Designing a minibinder for a SiaC family protein

A phenylalanine sits on a loop at one end of this binding site, next to an accessible strand and a largely nonpolar helical surface. The target is a SiaC family regulatory phosphoprotein domain-containing protein from Lishizhenia sp., possibly just one domain of it.

Target sequence: MEPISIEGSPKTPTVKFDASEGIIEIKGRSIPENSIEFYKPLVDWLDEYQKDPLPLTKVNIQLEYFNTLLIKSVVILPL

Starting minibinder, 69 residues: SLLERSARELGRALTRMFIARGFKNVEINIILEDEYERVEIQILIWFDERKGRYMVREDIRVFLKERHQ

Backbone model:
Amino acid sequence: MEPISIEGSPKTPTVKFDASEGIIEIKGRSIPENSIEFYKPLVDWLDEYQKDPLPLTKVNIQLEYFNTLLIKSVVILPL
Amino acid sequence: SLLERSARELGRALTRMFIARGFKNVEINIILEDEYERVEIQILIWFDERKGRYMVREDIRVFLKERHQ
Repeated sequence: MEPISIEGSPKTPTVKFDASEGIIEIKGRSIPENSIEFYKPLVDWLDEYQKDPLPLTKVNIQLEYFNTLLIKSVVILPL
Repeated sequence: SLLERSARELGRALTRMFIARGFKNVEINIILEDEYERVEIQILIWFDERKGRYMVREDIRVFLKERHQ
């Protein structure tokens, strides 16, 4: 399956999802709170990856200038 | 602190999500940082085939920063 690579900006994180390595990375200074367009391709990717994941899946999240909005975005993701 | 609590909540939400989706071996590394502290959390999730259940191990480290003023 094709990897996801989204270049980060001051307002959006860098995102790299790679099925061949079993890696899910989100890194940056902030996460969009209400952007359905941002989250949908990530959720769609995860829905396909979980059908045949690698033996080990690594999740790396590194965020600066964190606020409570990140928690809401992760917890309420339409998964 | 709020950053530490937020990191713990994120880790628990991710743990529940991966278990609910049936993942059997997950390593989660979370680093949250602001001007006052850095919080690092590692969560290991695995399905113990002998016991027939999920196992979770969590390690939390908090590093305080020196004031800049």

The binder's first strand pairs with the target's backbone from T57 to Y65, while its first helix reaches from target F66 to L46 and D47. All structures and outcomes here are computed, so they express a model's expectation of binding rather than a measurement. Each candidate is built on and compared with the incumbent, the best design so far.

1. What follows from F23→M, in the binder loop resting against target Y49, Q50 and P53? Prediction: The change is tolerated, and the starting design remains the incumbent. Methionine keeps those partners and adds target T57, so a flexible nonpolar chain seems able to stand in for the ring.

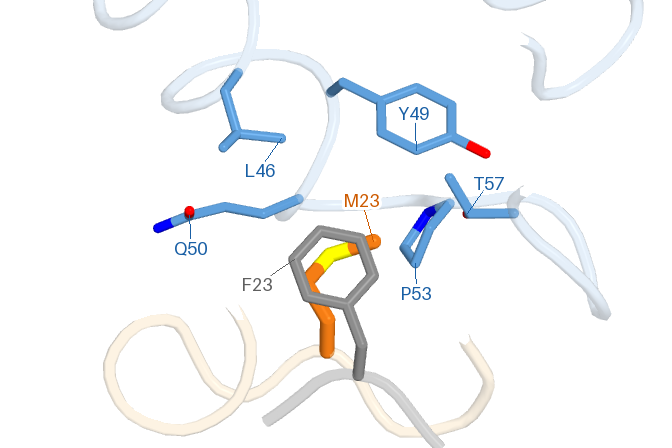
F23→M, with the old side chain in gray, the new one in orange, and target L46, Y49, Q50, P53 and T57 in blue. The close-ups each come from a single predicted structure, whose polar contacts are dashed; the text follows the consensus of the predictions, so the two can differ.

2. Binder R21, on the first helix, forms a salt bridge with target D47 and touches L46, Q50 and L79. On the strand, I31 meets target Q62, and L32 meets target L63 and F66. How do R21→E, I31→V and L32→I fare? Prediction: The effect is negative. E21 puts like charge beside target D47, and I32 loses target L63. Either could contribute.

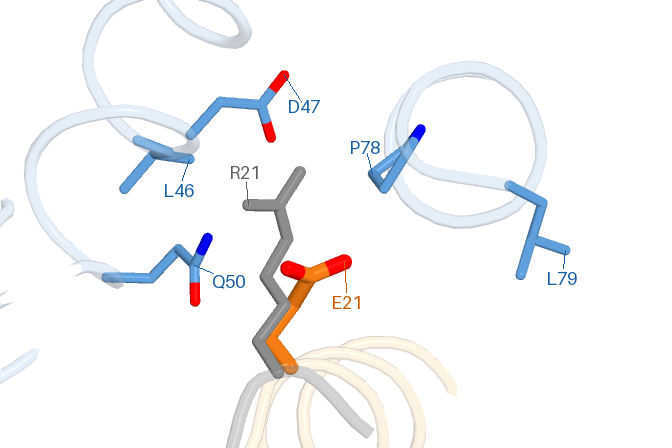
R21→E beside target L46, D47 and Q50.

3. What does S6→T do where the binder's helix touches target F66? Prediction: It is tolerated, but not carried forward. Threonine leans on target I71 instead, perhaps an even trade.

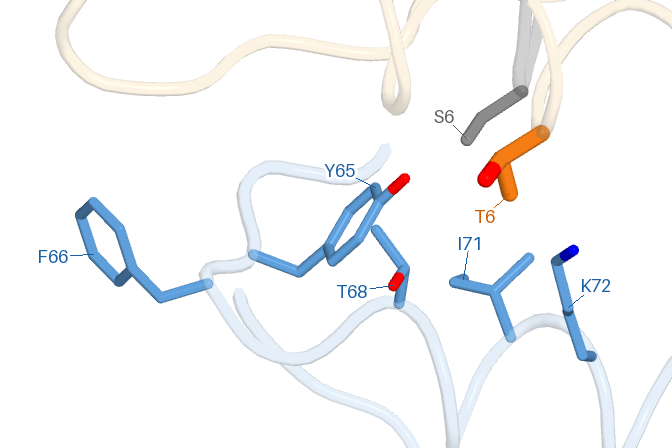
S6→T near target F66, T68 and I71.

4. Binder S6 touches target F66, while strand residue E33 pairs with the backbone of target L63 and Y65, close to the like-charged E64. The binder's own E66, in a loop, has no lasting target contact. What comes of S6→R, E33→P and E66→R? Prediction: The set is advantageous and gives the new incumbent. R6 lies against target F66 and hydrogen-bonds to its backbone. P33 gives up the strand bonds but rests on target E64 without charge repulsion. Both may help, though this candidate cannot separate the changes.

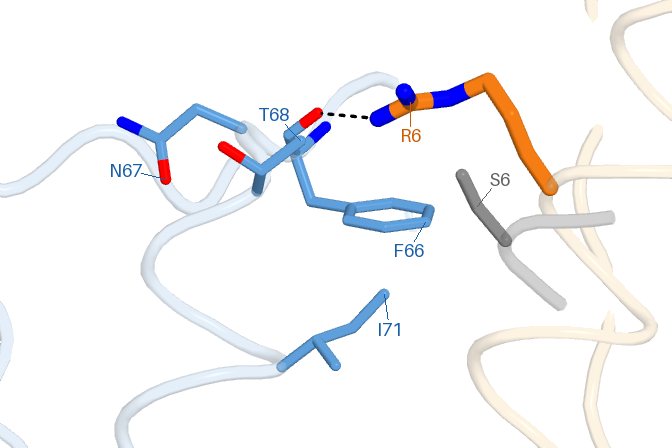
S6→R near target F66, N67, T68 and I71.

5. How does R6→I fare, replacing the arginine bonded to the backbone of target F66? Prediction: It is damaging. Isoleucine touches target F66, T68 and I71, but its side chain cannot hydrogen-bond, and the wider nonpolar contact apparently does not compensate.

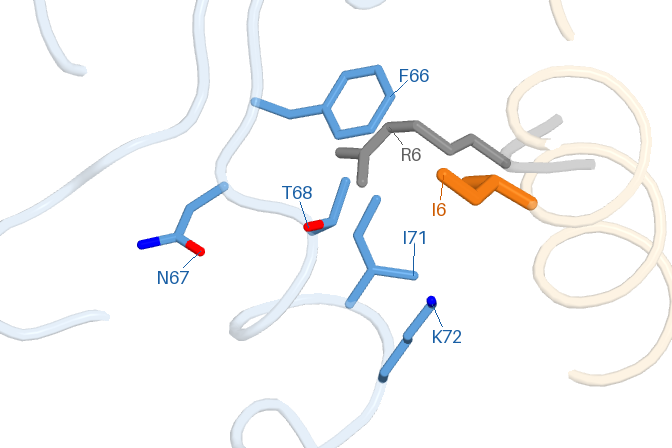
R6→I near target F66, T68 and I71.

6. What if R6→S returns the residue facing target F66 to serine? Prediction: The effect is negative. Serine only grazes target I71 and is probably too short to reach the F66 backbone. Because binder P33 and R66 remain, this reversal isolates a predicted benefit from R6.

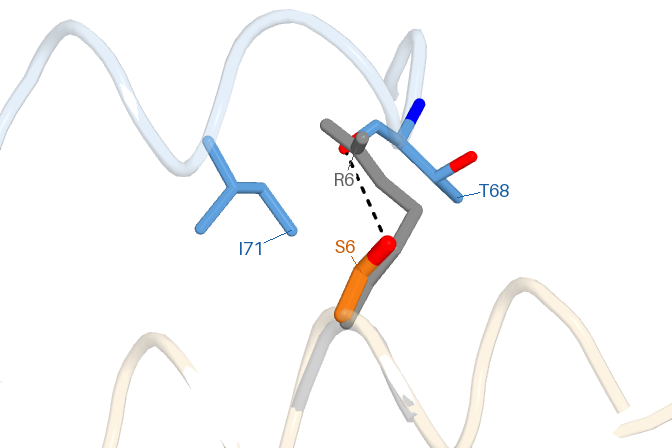
R6→S near target T68 and I71, with the old binder laid onto the new pose.

7. Binder L10, on the helix, sits against target F66 and L70. What does L10→F bring? Prediction: The change is damaging. The ring also reaches target I61 and I71, but binder R6 loses its hydrogen bond and binder M17 leaves target V74. The extra bulk may unseat the helix.

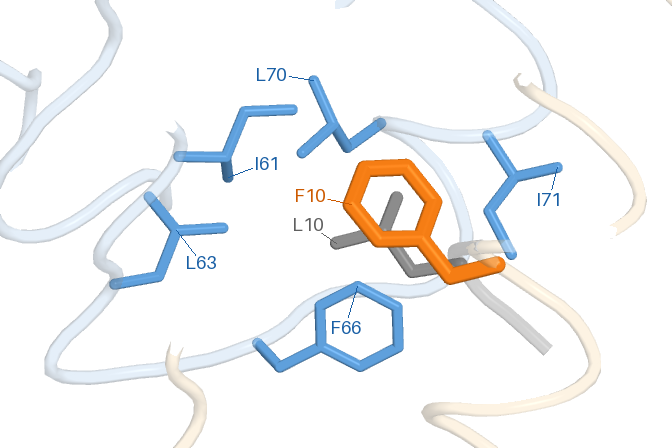
L10→F among target I61, F66, L70 and I71.

8. Binder A13 brushes target I71, V74 and V75, binder F23 contacts target L46, Y49 and Q50, and binder N25 bonds to the backbone of target P55 and T57. How do A13→V, F23→V and N25→D perform? Prediction: Their joint effect is negative. V13 settles against target I71 and V75, and D25 maintains strand pairing, but V23 retains only target Q50. Reduced loop packing is one possible cause.

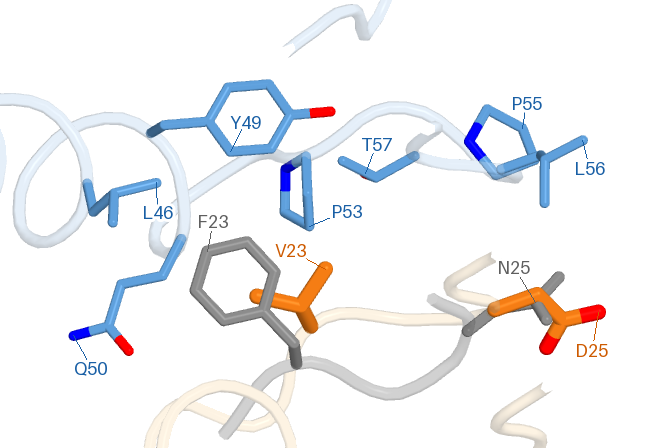
N25→D and F23→V near target Y49, Q50, P55 and T57.

9. What happens with I28→P, where the binder's first strand rests on target V59? Prediction: It is severely damaging. That contact disappears, as does the hydrogen bond from binder N29 to target N60. Proline lacks a backbone NH and restricts backbone angles, so it probably distorts the pairing strand.

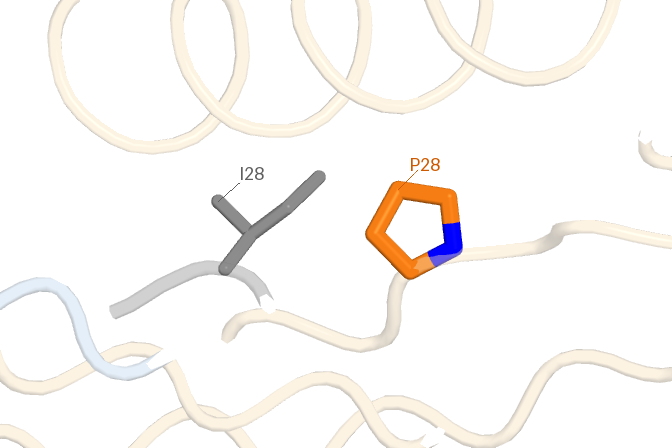
I28→P, with the old binder laid onto the new pose and no target residue close enough to draw.

10. Binder L10 touches target F66 and L70, while binder I28 and I30 touch target V59 and I61, respectively. What follows from L10→A, I28→P and I30→L? Prediction: The effect is strongly negative. The binder cannot be placed reliably, so there are no contacts to interpret. The proline could suffice, given candidate 9.

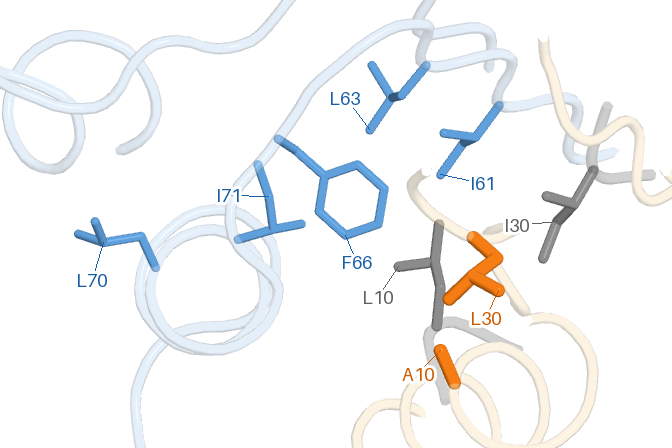
L10→A and I30→L with target I61, L63, F66 and L70.

11. How does R6→T fare at the hydrogen bond to target F66? Prediction: Threonine is damaging. It still touches F66, but the bond is gone. As with serine and isoleucine, the likely shortfall is the lack of a donor with arginine's reach.

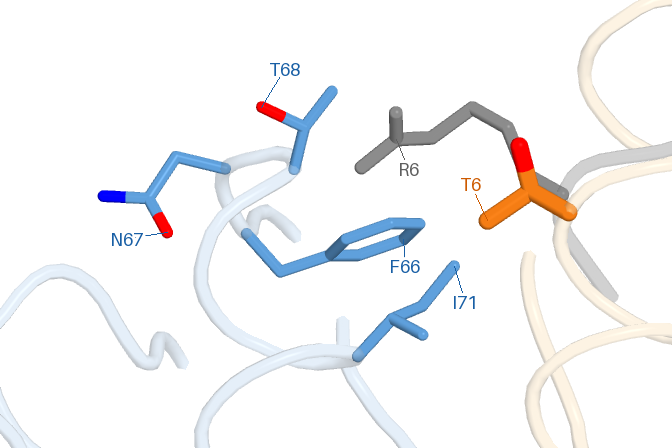
R6→T near target F66, N67, T68 and I71.

12. Binder L10 contacts target F66 and L70, binder R21 pairs with target D47, and binder F23 meets target L46, Y49 and Q50. What do L10→E, R21→K and F23→I do? Prediction: Together they are very damaging. K21 keeps the salt bridge and I23 keeps some packing, but the binder shifts and E10 hydrogen-bonds to target Y39. A charge entering a nonpolar patch is a plausible cause, though not an isolated one.

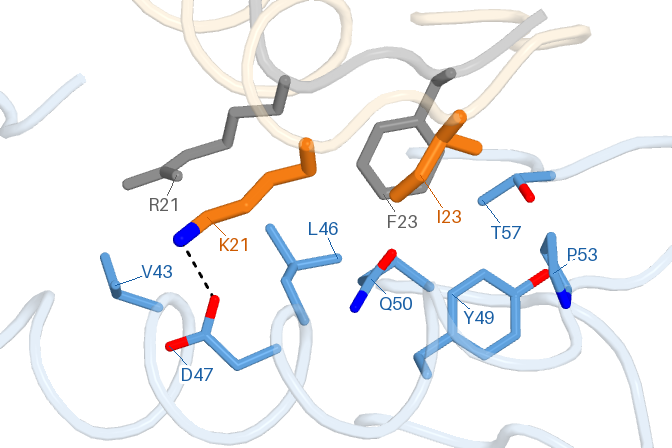
R21→K and F23→I near target L46, D47, Y49 and Q50.

13. Binder R6 bonds to target F66, binder F23 lies against target L46, Y49 and Q50, and binder V26 skims target L56, T57 and V59. What results from R6→I, F23→M and V26→A? Prediction: There is a large negative effect. I6 leaves target F66 for I71, M23 trades target L46 for P53, and A26 makes little contact. R6→I is unfavorable alone, and the other changes may deepen the loss.

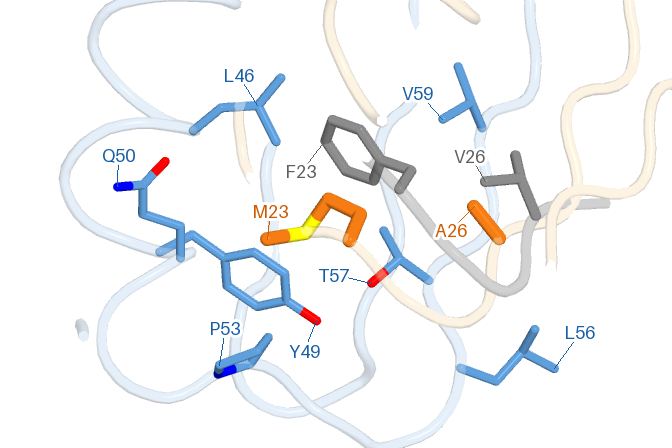
F23→M and V26→A near target Y49, Q50, P53 and T57.

14. What about I41→M, on the binder's second strand, with no persistent target contact? Prediction: The change is advantageous, and this candidate becomes the incumbent. M41 makes no stable target contact either, yet binder L10 trades target L70 for I71, and binder A13 and M17 gain target V75. Repacking within the binder may adjust the helix, but no direct contact explains the gain.

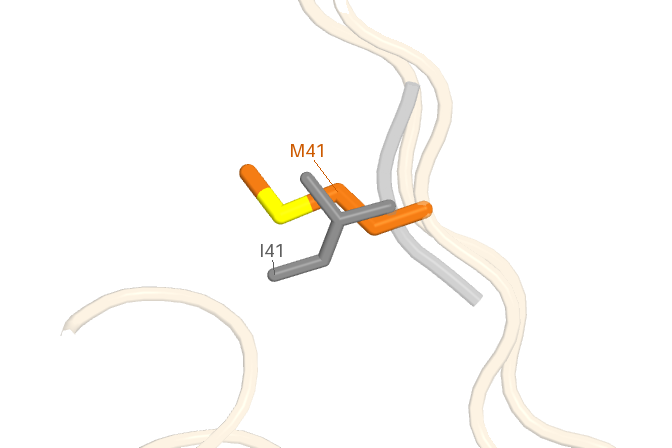
I41→M, with no target residue close enough to draw.

15. Binder R21 now touches target L46, hydrogen-bonds to Q50 and forms a salt bridge with D47. What does R21→D do? Prediction: It is strongly damaging. Aspartate sits against target D47, while its backbone bonds to Q50. Turning attraction into repulsion probably accounts for much of the cost.

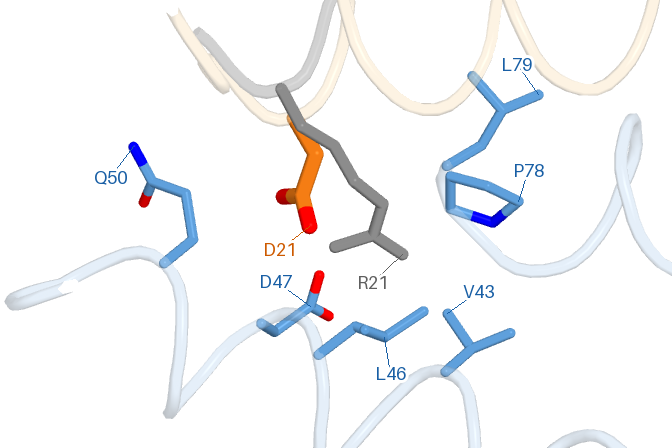
R21→D beside target L46, D47 and Q50.

16. On the binder's helix, E9 touches target I71 and A20 touches target L79, while loop residue F23 meets target Y49, Q50 and P53. How do E9→D, A20→H and F23→Y fare? Prediction: The effect is negative. D9 hardly reaches target I71, H20 loses contact, and Y23 gives up target P53 while bonding to the L46 backbone. Lost packing may outweigh the new bond.

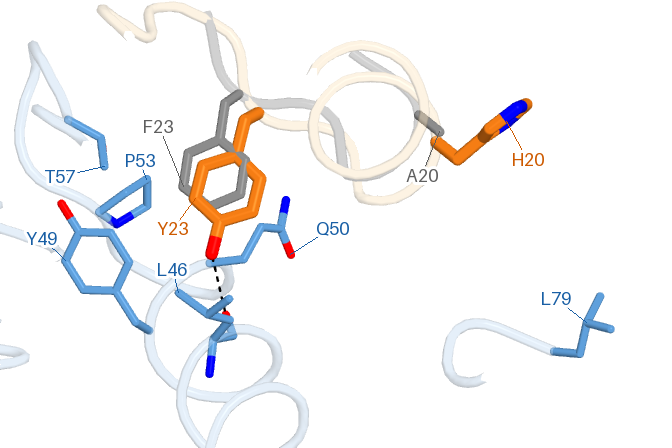
F23→Y and A20→H near target L46, Y49, Q50 and L79.

17. What if R21→N puts a neutral residue in place of the partner of target D47? Prediction: The effect is sharply negative. Asparagine merely brushes target Q50. Avoiding repulsion thus seems insufficient, and the position probably needs length and positive charge.

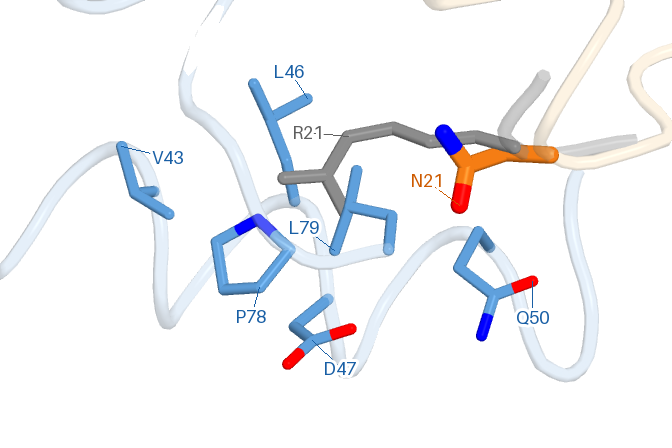
R21→N beside target L46, D47 and Q50.

18. Binder S1 has no regular target partner, binder R6 bonds to target F66, and binder M17 lies among target L46, V74 and V75. What comes of S1→P, R6→A and M17→L? Prediction: The combination is highly damaging. A6 loses target F66, and L17 exchanges its former partners for target L79. Both losses may loosen the helix, in unknown proportions.

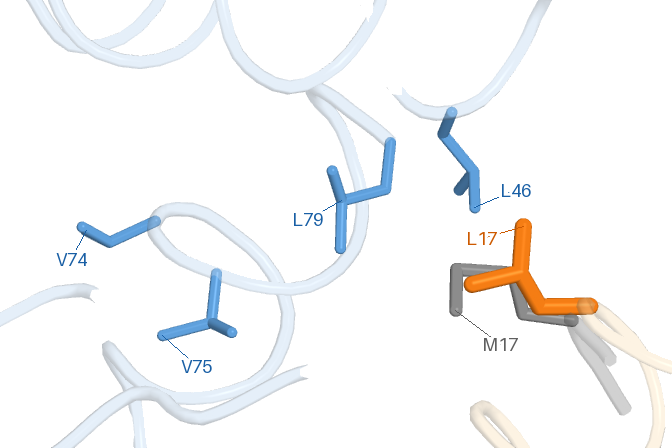
M17→L near target L46, V74, V75 and L79.

The best design overall is candidate 14, which carries S6→R, E33→P, I41→M and E66→R. Its predicted advantage over the start is large, and its interface is modelled with confidence.

Final sequence: SLLERRARELGRALTRMFIARGFKNVEINIILPDEYERVEMQILIWFDERKGRYMVREDIRVFLKRRHQ

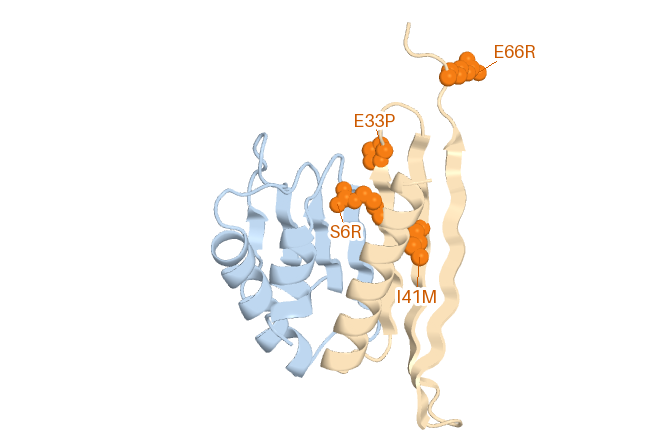
The final complex, with the target in pale blue, the binder in pale orange, and side chains that differ from the start as orange spheres.

The predictions favor a binder whose strand pairs with target T57 to L63 through positions 25, 27, 29 and 31, with nonpolar I28 on target V59 and L32 on target L63 and F66. They also favor an arginine near each end of the first helix: R6 to reach the backbone of target F66, and R21 to pair with target D47.

Between these anchors, binder L10, A13, L14, M17 and F18 present a nonpolar face to target I24, L46, V59, I61, F66, I71, V74 and V75. Binder position 23 suits phenylalanine or, in the starting design at least, methionine against target Y49, Q50 and P53. Away from the interface, methionine is preferred to isoleucine at binder position 41.

The predictions argue against proline at binder position 28, short acidic or neutral residues at 21, serine, threonine or isoleucine at 6, and phenylalanine at 10. A charge at 10 and a small side chain at 23 are also suspect, though both appear only alongside other changes.